Researcher: How does the starting design, a nanobody against a bacterial DUF2203 family protein, sit on its target?

Target: MPRRHFTPKQANRTLPLVRRIAADILAAGDELRSLGETPPAESVQALRQRIRDLMDELESIGCSWRDWDFETGLVDFPARIDGRPVLLCWRSDEETITWYHTPEGGYAARRPIPADLL

Starting nanobody: QVQLVESGGGLVQAGGSLRLSCAVSGRTSSIRRTGWFRQAPGKEREFVATIFVILQVPLYADSVKGRFTISRDTAKNMVFLQMNSLKIEDTALYYCAVRVKSGYSTYYDEDDYGYWGQGTQVTVSS

This is the structural model for those sequences.
């Protein structure tokens, strides 16, 4: 099914909720890394499931987690700029959503969102 | 502070299979990803596959998707590359590498991997 699209203003209004979920994901990642060299399998499975559930919560809002190292947090929001599909790009250490990129270009090719759209 | 030893290379006929192993020792709790890279004679080293530690998500170069499988055995600190349907162009020296720090770099950029093995030769004959 097609995903909902955000305007930059809509994505930024959603950000307080998204930021909380991202923080919980990063905390679960930190907890998993802290389990040591030979952690109990049940503990590993529970933390992985918690991360997956939190990532699913982001999907239910309409955005997607993009940090597979689970250290900084990177979230994409589907959007359109000048009628073209793009991804608004938020890194969890950024105060607001001010960047976007094409689906093909990814994080490395992100550009500033035009100020009149913010 | 991390040591890597590859094994499992050798000579194999086209269409055959081979399994590479990477034994990882040292400060393994700091590892974020383990990847495989390869270098054919006269070519630059290229990304093959990586596996992320947290959710064990694998990613592959397009040239090996569907043929190669990366996996990790956490209890033994081992990473494996199962190579099926081998082609002559898969002939290369295969390196295991690990990243111990996170960043926004791409998973295929070898500059993001801080520790490397010596490599194991894979030769695919017709």

Modeller: The structures and outcomes here are predictions from a structural model, plausible but unmeasured. Numbering is sequential along each chain, not an antibody scheme.

In CDR2, Ile54 and Leu55 rest on a largely hydrophobic target patch of Leu32, Ile51, Trp68 and Phe70, beside Arg48. In CDR1, Arg32 and Arg33 form salt bridges with the target's Glu71 and Asp69. In CDR3, Ser102 hydrogen-bonds to target Glu71, and Tyr104 to target Thr72 and Arg91.

Researcher: What does L55Y+S102D do?

Modeller: It is predicted to impair binding severely, and the model cannot place the nanobody reliably. Tyrosine may crowd Leu55's site, while Asp102 may repel the target's Glu71, the serine's former partner.

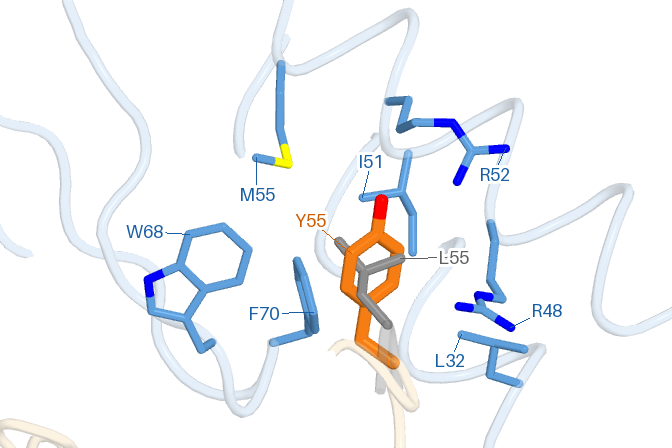
L55Y near target Arg48, Ile51, Trp68 and Phe70, with the old side chain gray, the new one orange and target residues blue. The close-ups each come from a single predicted structure, whose polar contacts are dashed; the text goes by what most predictions agree on, which may be fewer bonds.

Researcher: And L55F+G103S+Y104F?

Modeller: This candidate is expected to be a much weaker binder, with no dependable pose. Phe55 is bulkier than leucine, and Phe104 lacks the hydroxyl available for bonding to target Thr72 and Arg91.

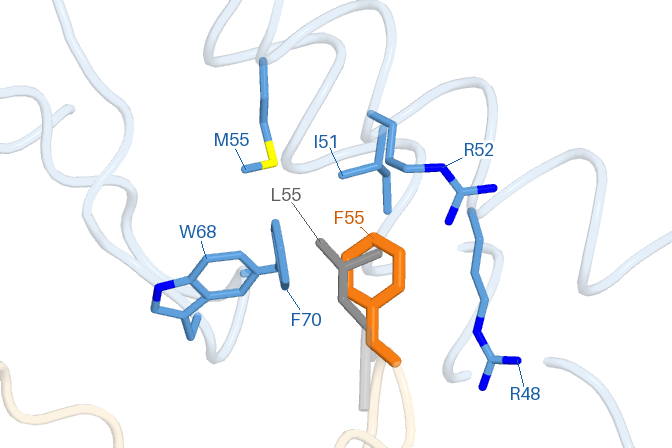
L55F near target Ile51, Trp68 and Phe70.

Researcher: What about V57T+G103D?

Modeller: The pair is predicted to be neutral, so the parent sequence stays. Threonine, shaped like valine, still leans on target Trp68, and Asp103 finds no lasting partner.

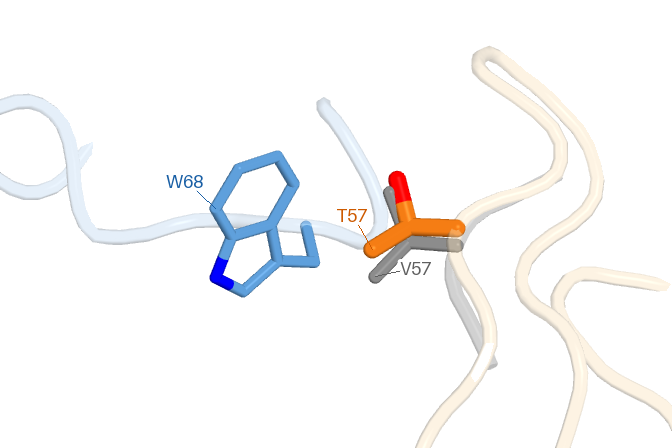
V57T beside target Trp68.

Researcher: How does G103D+T106D fare?

Modeller: It performs about the same in silico and is not kept. Neither aspartate engages the target. The binder's Tyr107 gains hydrogen bonds to the backbone of target Arg66 and Trp68, while Tyr104 loses its bond to Thr72.

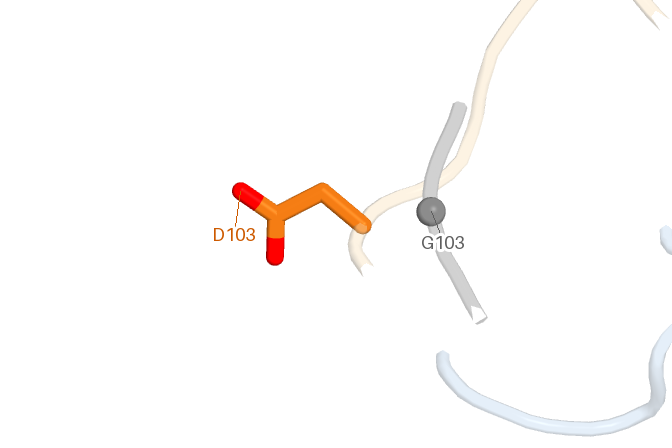
G103D, with no target residue close enough to draw.

Researcher: And T28L+R32N+L55W?

Modeller: These mutations are predicted to be strongly deleterious, leaving the pose uncertain. Leu28 cannot replace threonine's hydrogen bond to target Glu37, Asn32 cannot form a salt bridge with Glu71, and Trp55 may be too large.

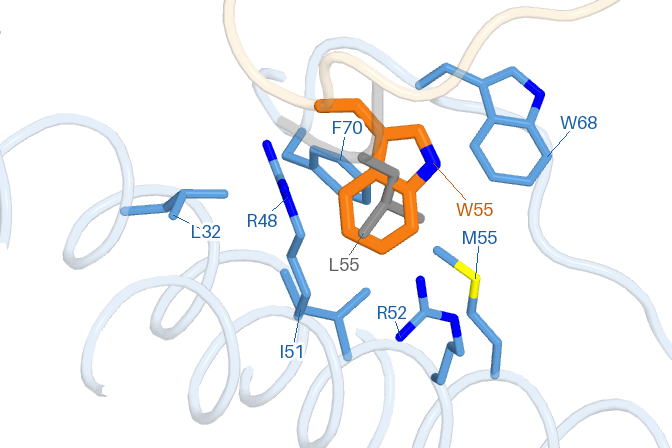
L55W near target Leu32, Ile51, Trp68 and Phe70.

Researcher: What happens with S29D+G103L+Y104G?

Modeller: It underperforms in silico. Glycine removes Tyr104's contacts with target Thr72, Arg91 and Tyr107, and Leu103 supplies no replacement. CDR1 also loses its hydrogen bonds to target Glu37, which Asp29 may repel.

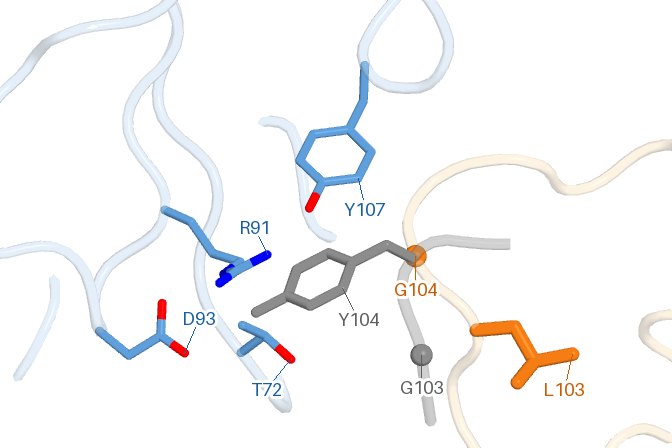
Y104G and G103L near target Thr72, Arg91 and Tyr107.

Researcher: And L55F+S102D+Y104E?

Modeller: A far weaker binder is expected, and no convincing pose emerges. Besides enlarging residue 55, this removes the Tyr104 ring and puts acids near the target's acidic loop.

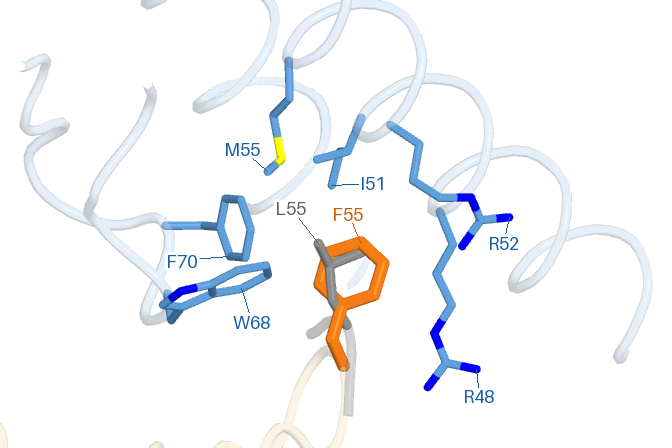
L55F near target Arg48, Ile51 and Phe70.

Researcher: What of T28Q+L55F+Q56R?

Modeller: It is predicted to diminish binding sharply, again without a settled placement. Gln56 lies against target Arg48, so arginine there could be repelled. Phe55 is a recurring suspect, though never changed alone.

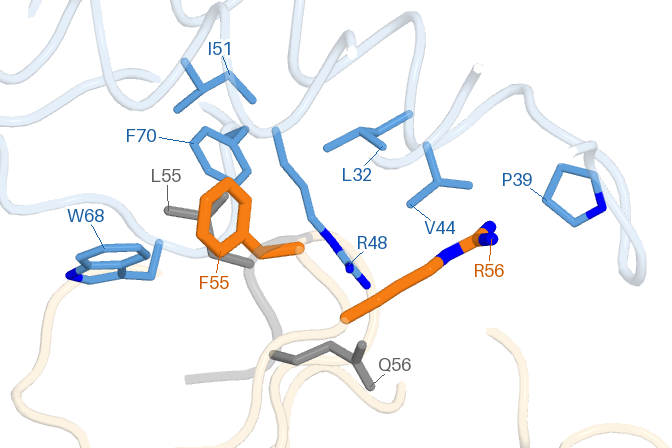
L55F and Q56R near target Val44, Arg48 and Ile51.

Researcher: How about V57T+T106D+E110P?

Modeller: This is expected to be a much stronger binder and becomes the parent sequence. The contacts do not explain why: Thr57 stays against target Trp68, Asp106 only grazes Ala108, and some hydrogen bonds disappear. Pro110, which makes no lasting contact, might stiffen CDR3.

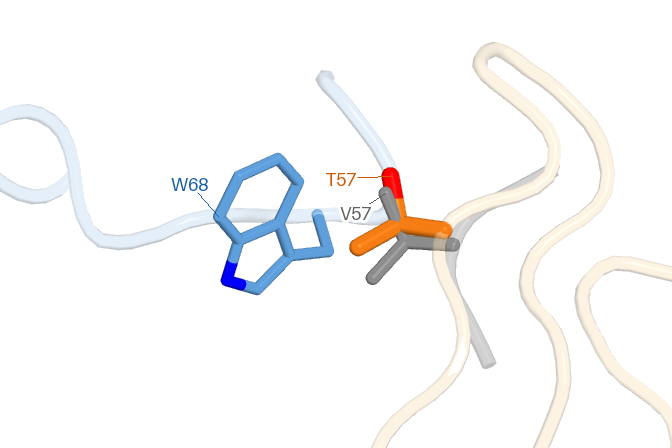
V57T next to target Trp68.

Researcher: And T57V+Y104S?

Modeller: The candidate is predicted to impair binding. Residue 57 touches target Trp68 either way, whereas Ser104 keeps target Tyr107 but loses Leu74. The missing ring is a plausible cause.

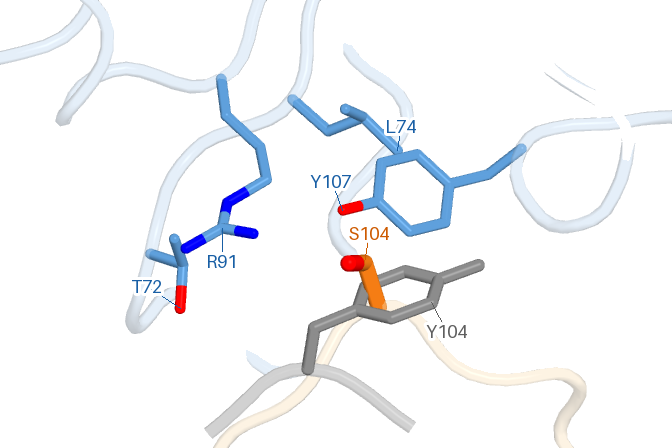
Y104S near target Leu74 and Tyr107.

Researcher: What does R32G+L55V+G103D do?

Modeller: It underperforms badly in silico, with no trustworthy pose. Gly32 gives up the salt bridge to target Glu71, and the shorter Val55 may underfill the space by Ile51 and Phe70.

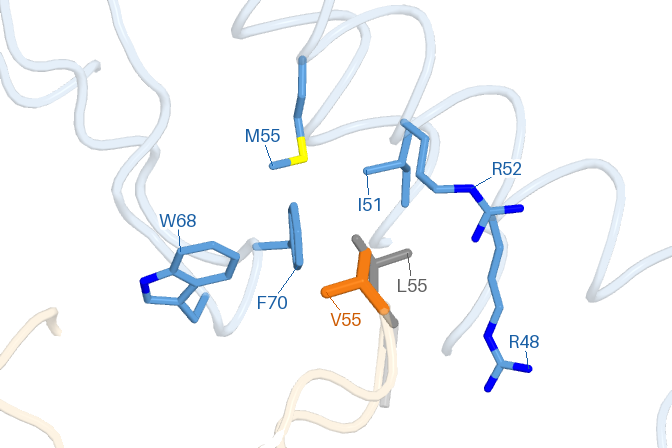
L55V near target Arg48, Ile51 and Phe70.

Researcher: And I54L+Q56E+S105F?

Modeller: These are predicted to boost binding and are carried forward. Ser105 only brushes target Asp69, but Phe105 nestles against Asp67, Thr72, Leu74, Arg91 and Tyr107, probably burying more surface. Leu54 retains contact with target Leu32 and Phe70, and Glu56 brings a complementary charge to Arg48. Their shares cannot be separated.

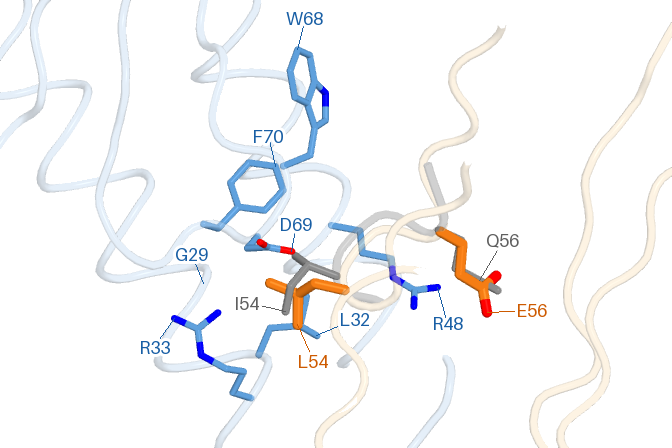
I54L and Q56E near target Leu32, Arg48 and Phe70.

Researcher: What about R32K+E56Y+Y108S?

Modeller: It is expected to be a far weaker binder, although the contacts change too little to explain that fully. Lys32 preserves the salt bridge to target Glu71. Tyr56 still meets Arg48 but lacks the negative charge, and Ser108 loses a light touch on target Gly105 and Gly106.

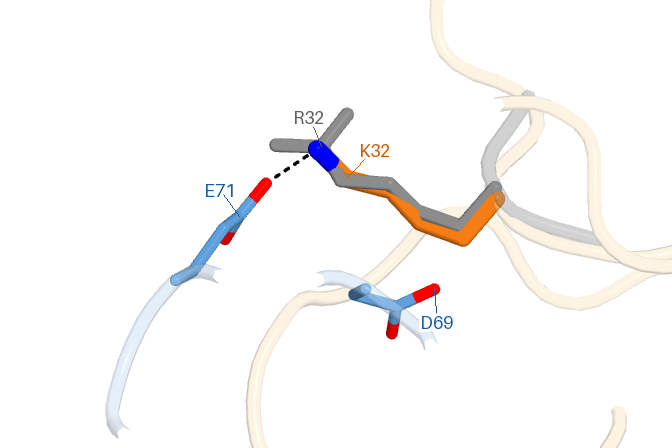
R32K beside target Asp69 and Glu71.

Researcher: And R32V+E56I+L59T?

Modeller: The model predicts a strongly deleterious effect and finds no reliable pose. The binder loses charges complementing target Glu71 and Arg48, and Thr59 offers Trp68 less hydrophobic surface than leucine.

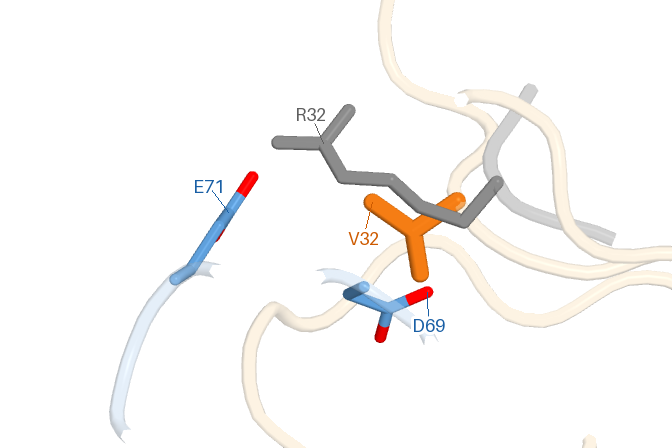
R32V beside target Asp69 and Glu71.

Researcher: How does R32F+L54Y compare?

Modeller: Binding is predicted to diminish greatly. Phe32 lies against target Asp69 and Glu71 but cannot form a salt bridge. Tyr54 additionally reaches target Arg33 and Asp69, so touching more residues need not mean fitting better.

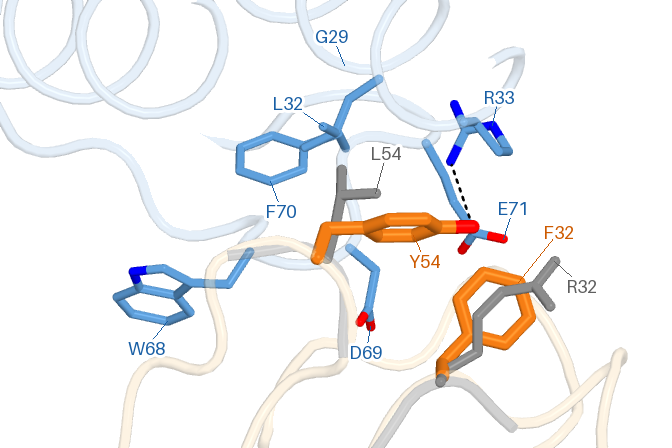
L54Y and R32F near target Leu32, Asp69, Phe70 and Glu71.

Researcher: And R99N+G103D?

Modeller: It outperforms the parent sequence in silico and replaces it. Where glycine had no lasting contact, Asp103 hydrogen-bonds to target Thr72 and forms a salt bridge with Arg91. That may outweigh the lost bridge from binder Arg33 to target Asp69. Asp103 had no partner in earlier candidates, so its value seems to depend on the surrounding loop, perhaps including Asn99, which stays clear of the target.

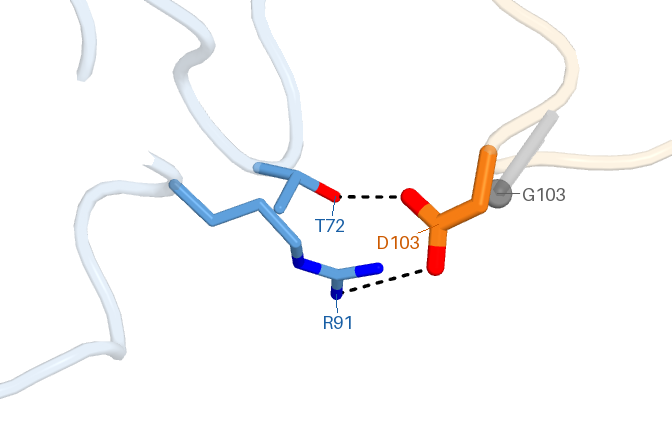
G103D beside target Thr72 and Arg91.

Researcher: What happens with Y104S+F105T+Y108H?

Modeller: This is predicted to impair binding heavily. Thr105 loses phenylalanine's contacts with target Asp67, Thr72, Leu74 and Tyr107, while residues 104 and 108 had little contact to lose. Asp103 also lets go of its partners, suggesting that the rings help position the loop.

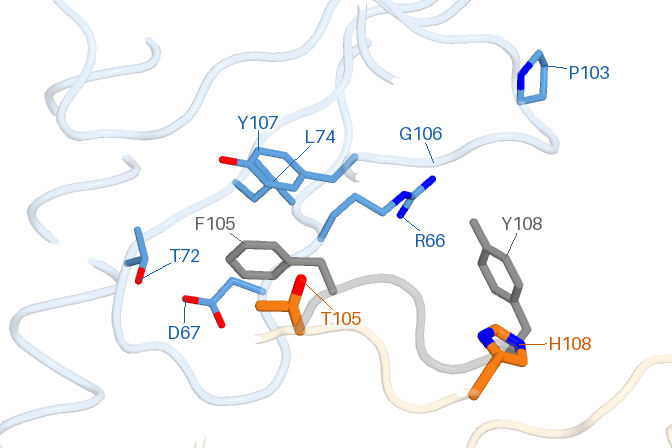
F105T and Y108H near target Thr72, Leu74 and Tyr107.

Researcher: And L54Y+D103E?

Modeller: It is expected to be a much weaker binder. Glu103 keeps the charge but loses target Thr72 and Arg91, perhaps because it is too long. Tyr54 again spreads toward target Arg33 and Asp69 and may contribute to the loss.

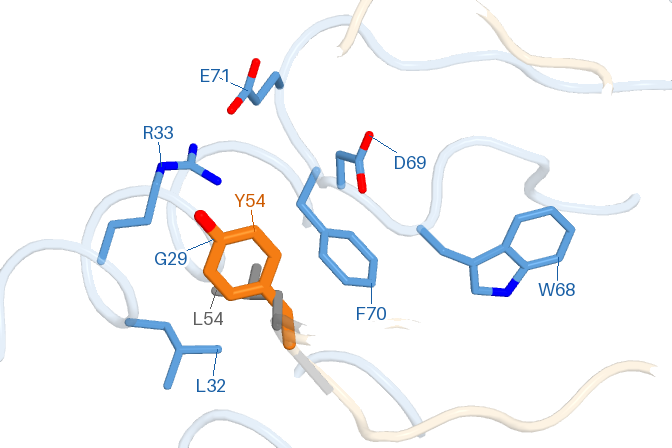
L54Y near target Leu32, Arg33, Asp69 and Phe70.

Researcher: Which design comes out best overall?

Modeller: The one carrying I54L+Q56E+V57T+R99N+G103D+S105F+T106D+E110P. It has a confidently modelled interface and is expected to be a much stronger binder than the starting design.

Final nanobody: QVQLVESGGGLVQAGGSLRLSCAVSGRTSSIRRTGWFRQAPGKEREFVATIFVLLETPLYADSVKGRFTISRDTAKNMVFLQMNSLKIEDTALYYCAVNVKSDYFDYYDPDDYGYWGQGTQVTVSS

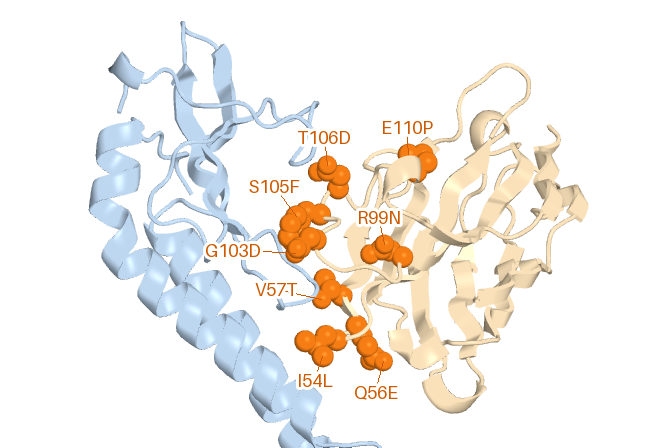
The final complex, with the target pale blue, the binder pale orange and side chains that differ from the start as orange spheres.

Researcher: What does this target want from a binder?

Modeller: The predictions favor medium-sized aliphatic side chains at binder positions 54 and 55, against target Leu32, Ile51 and Phe70, with Phe52, Thr57 and Leu59 around Trp68. They favor complementary charges nearby: Arg32 for target Glu71, Glu56 for Arg48, and the short Asp103 for Arg91 and Thr72. In CDR3, they favor an aromatic ring at 105 against target Leu74 and Tyr107, with Asp106 bonding to the backbone of target Tyr107 and Ala108.

They argue against replacing Leu55 or Arg32, putting tyrosine at 54, lengthening Asp103 or stripping CDR3 of its rings. Every candidate combines mutations, so these preferences are inferences from patterns across them.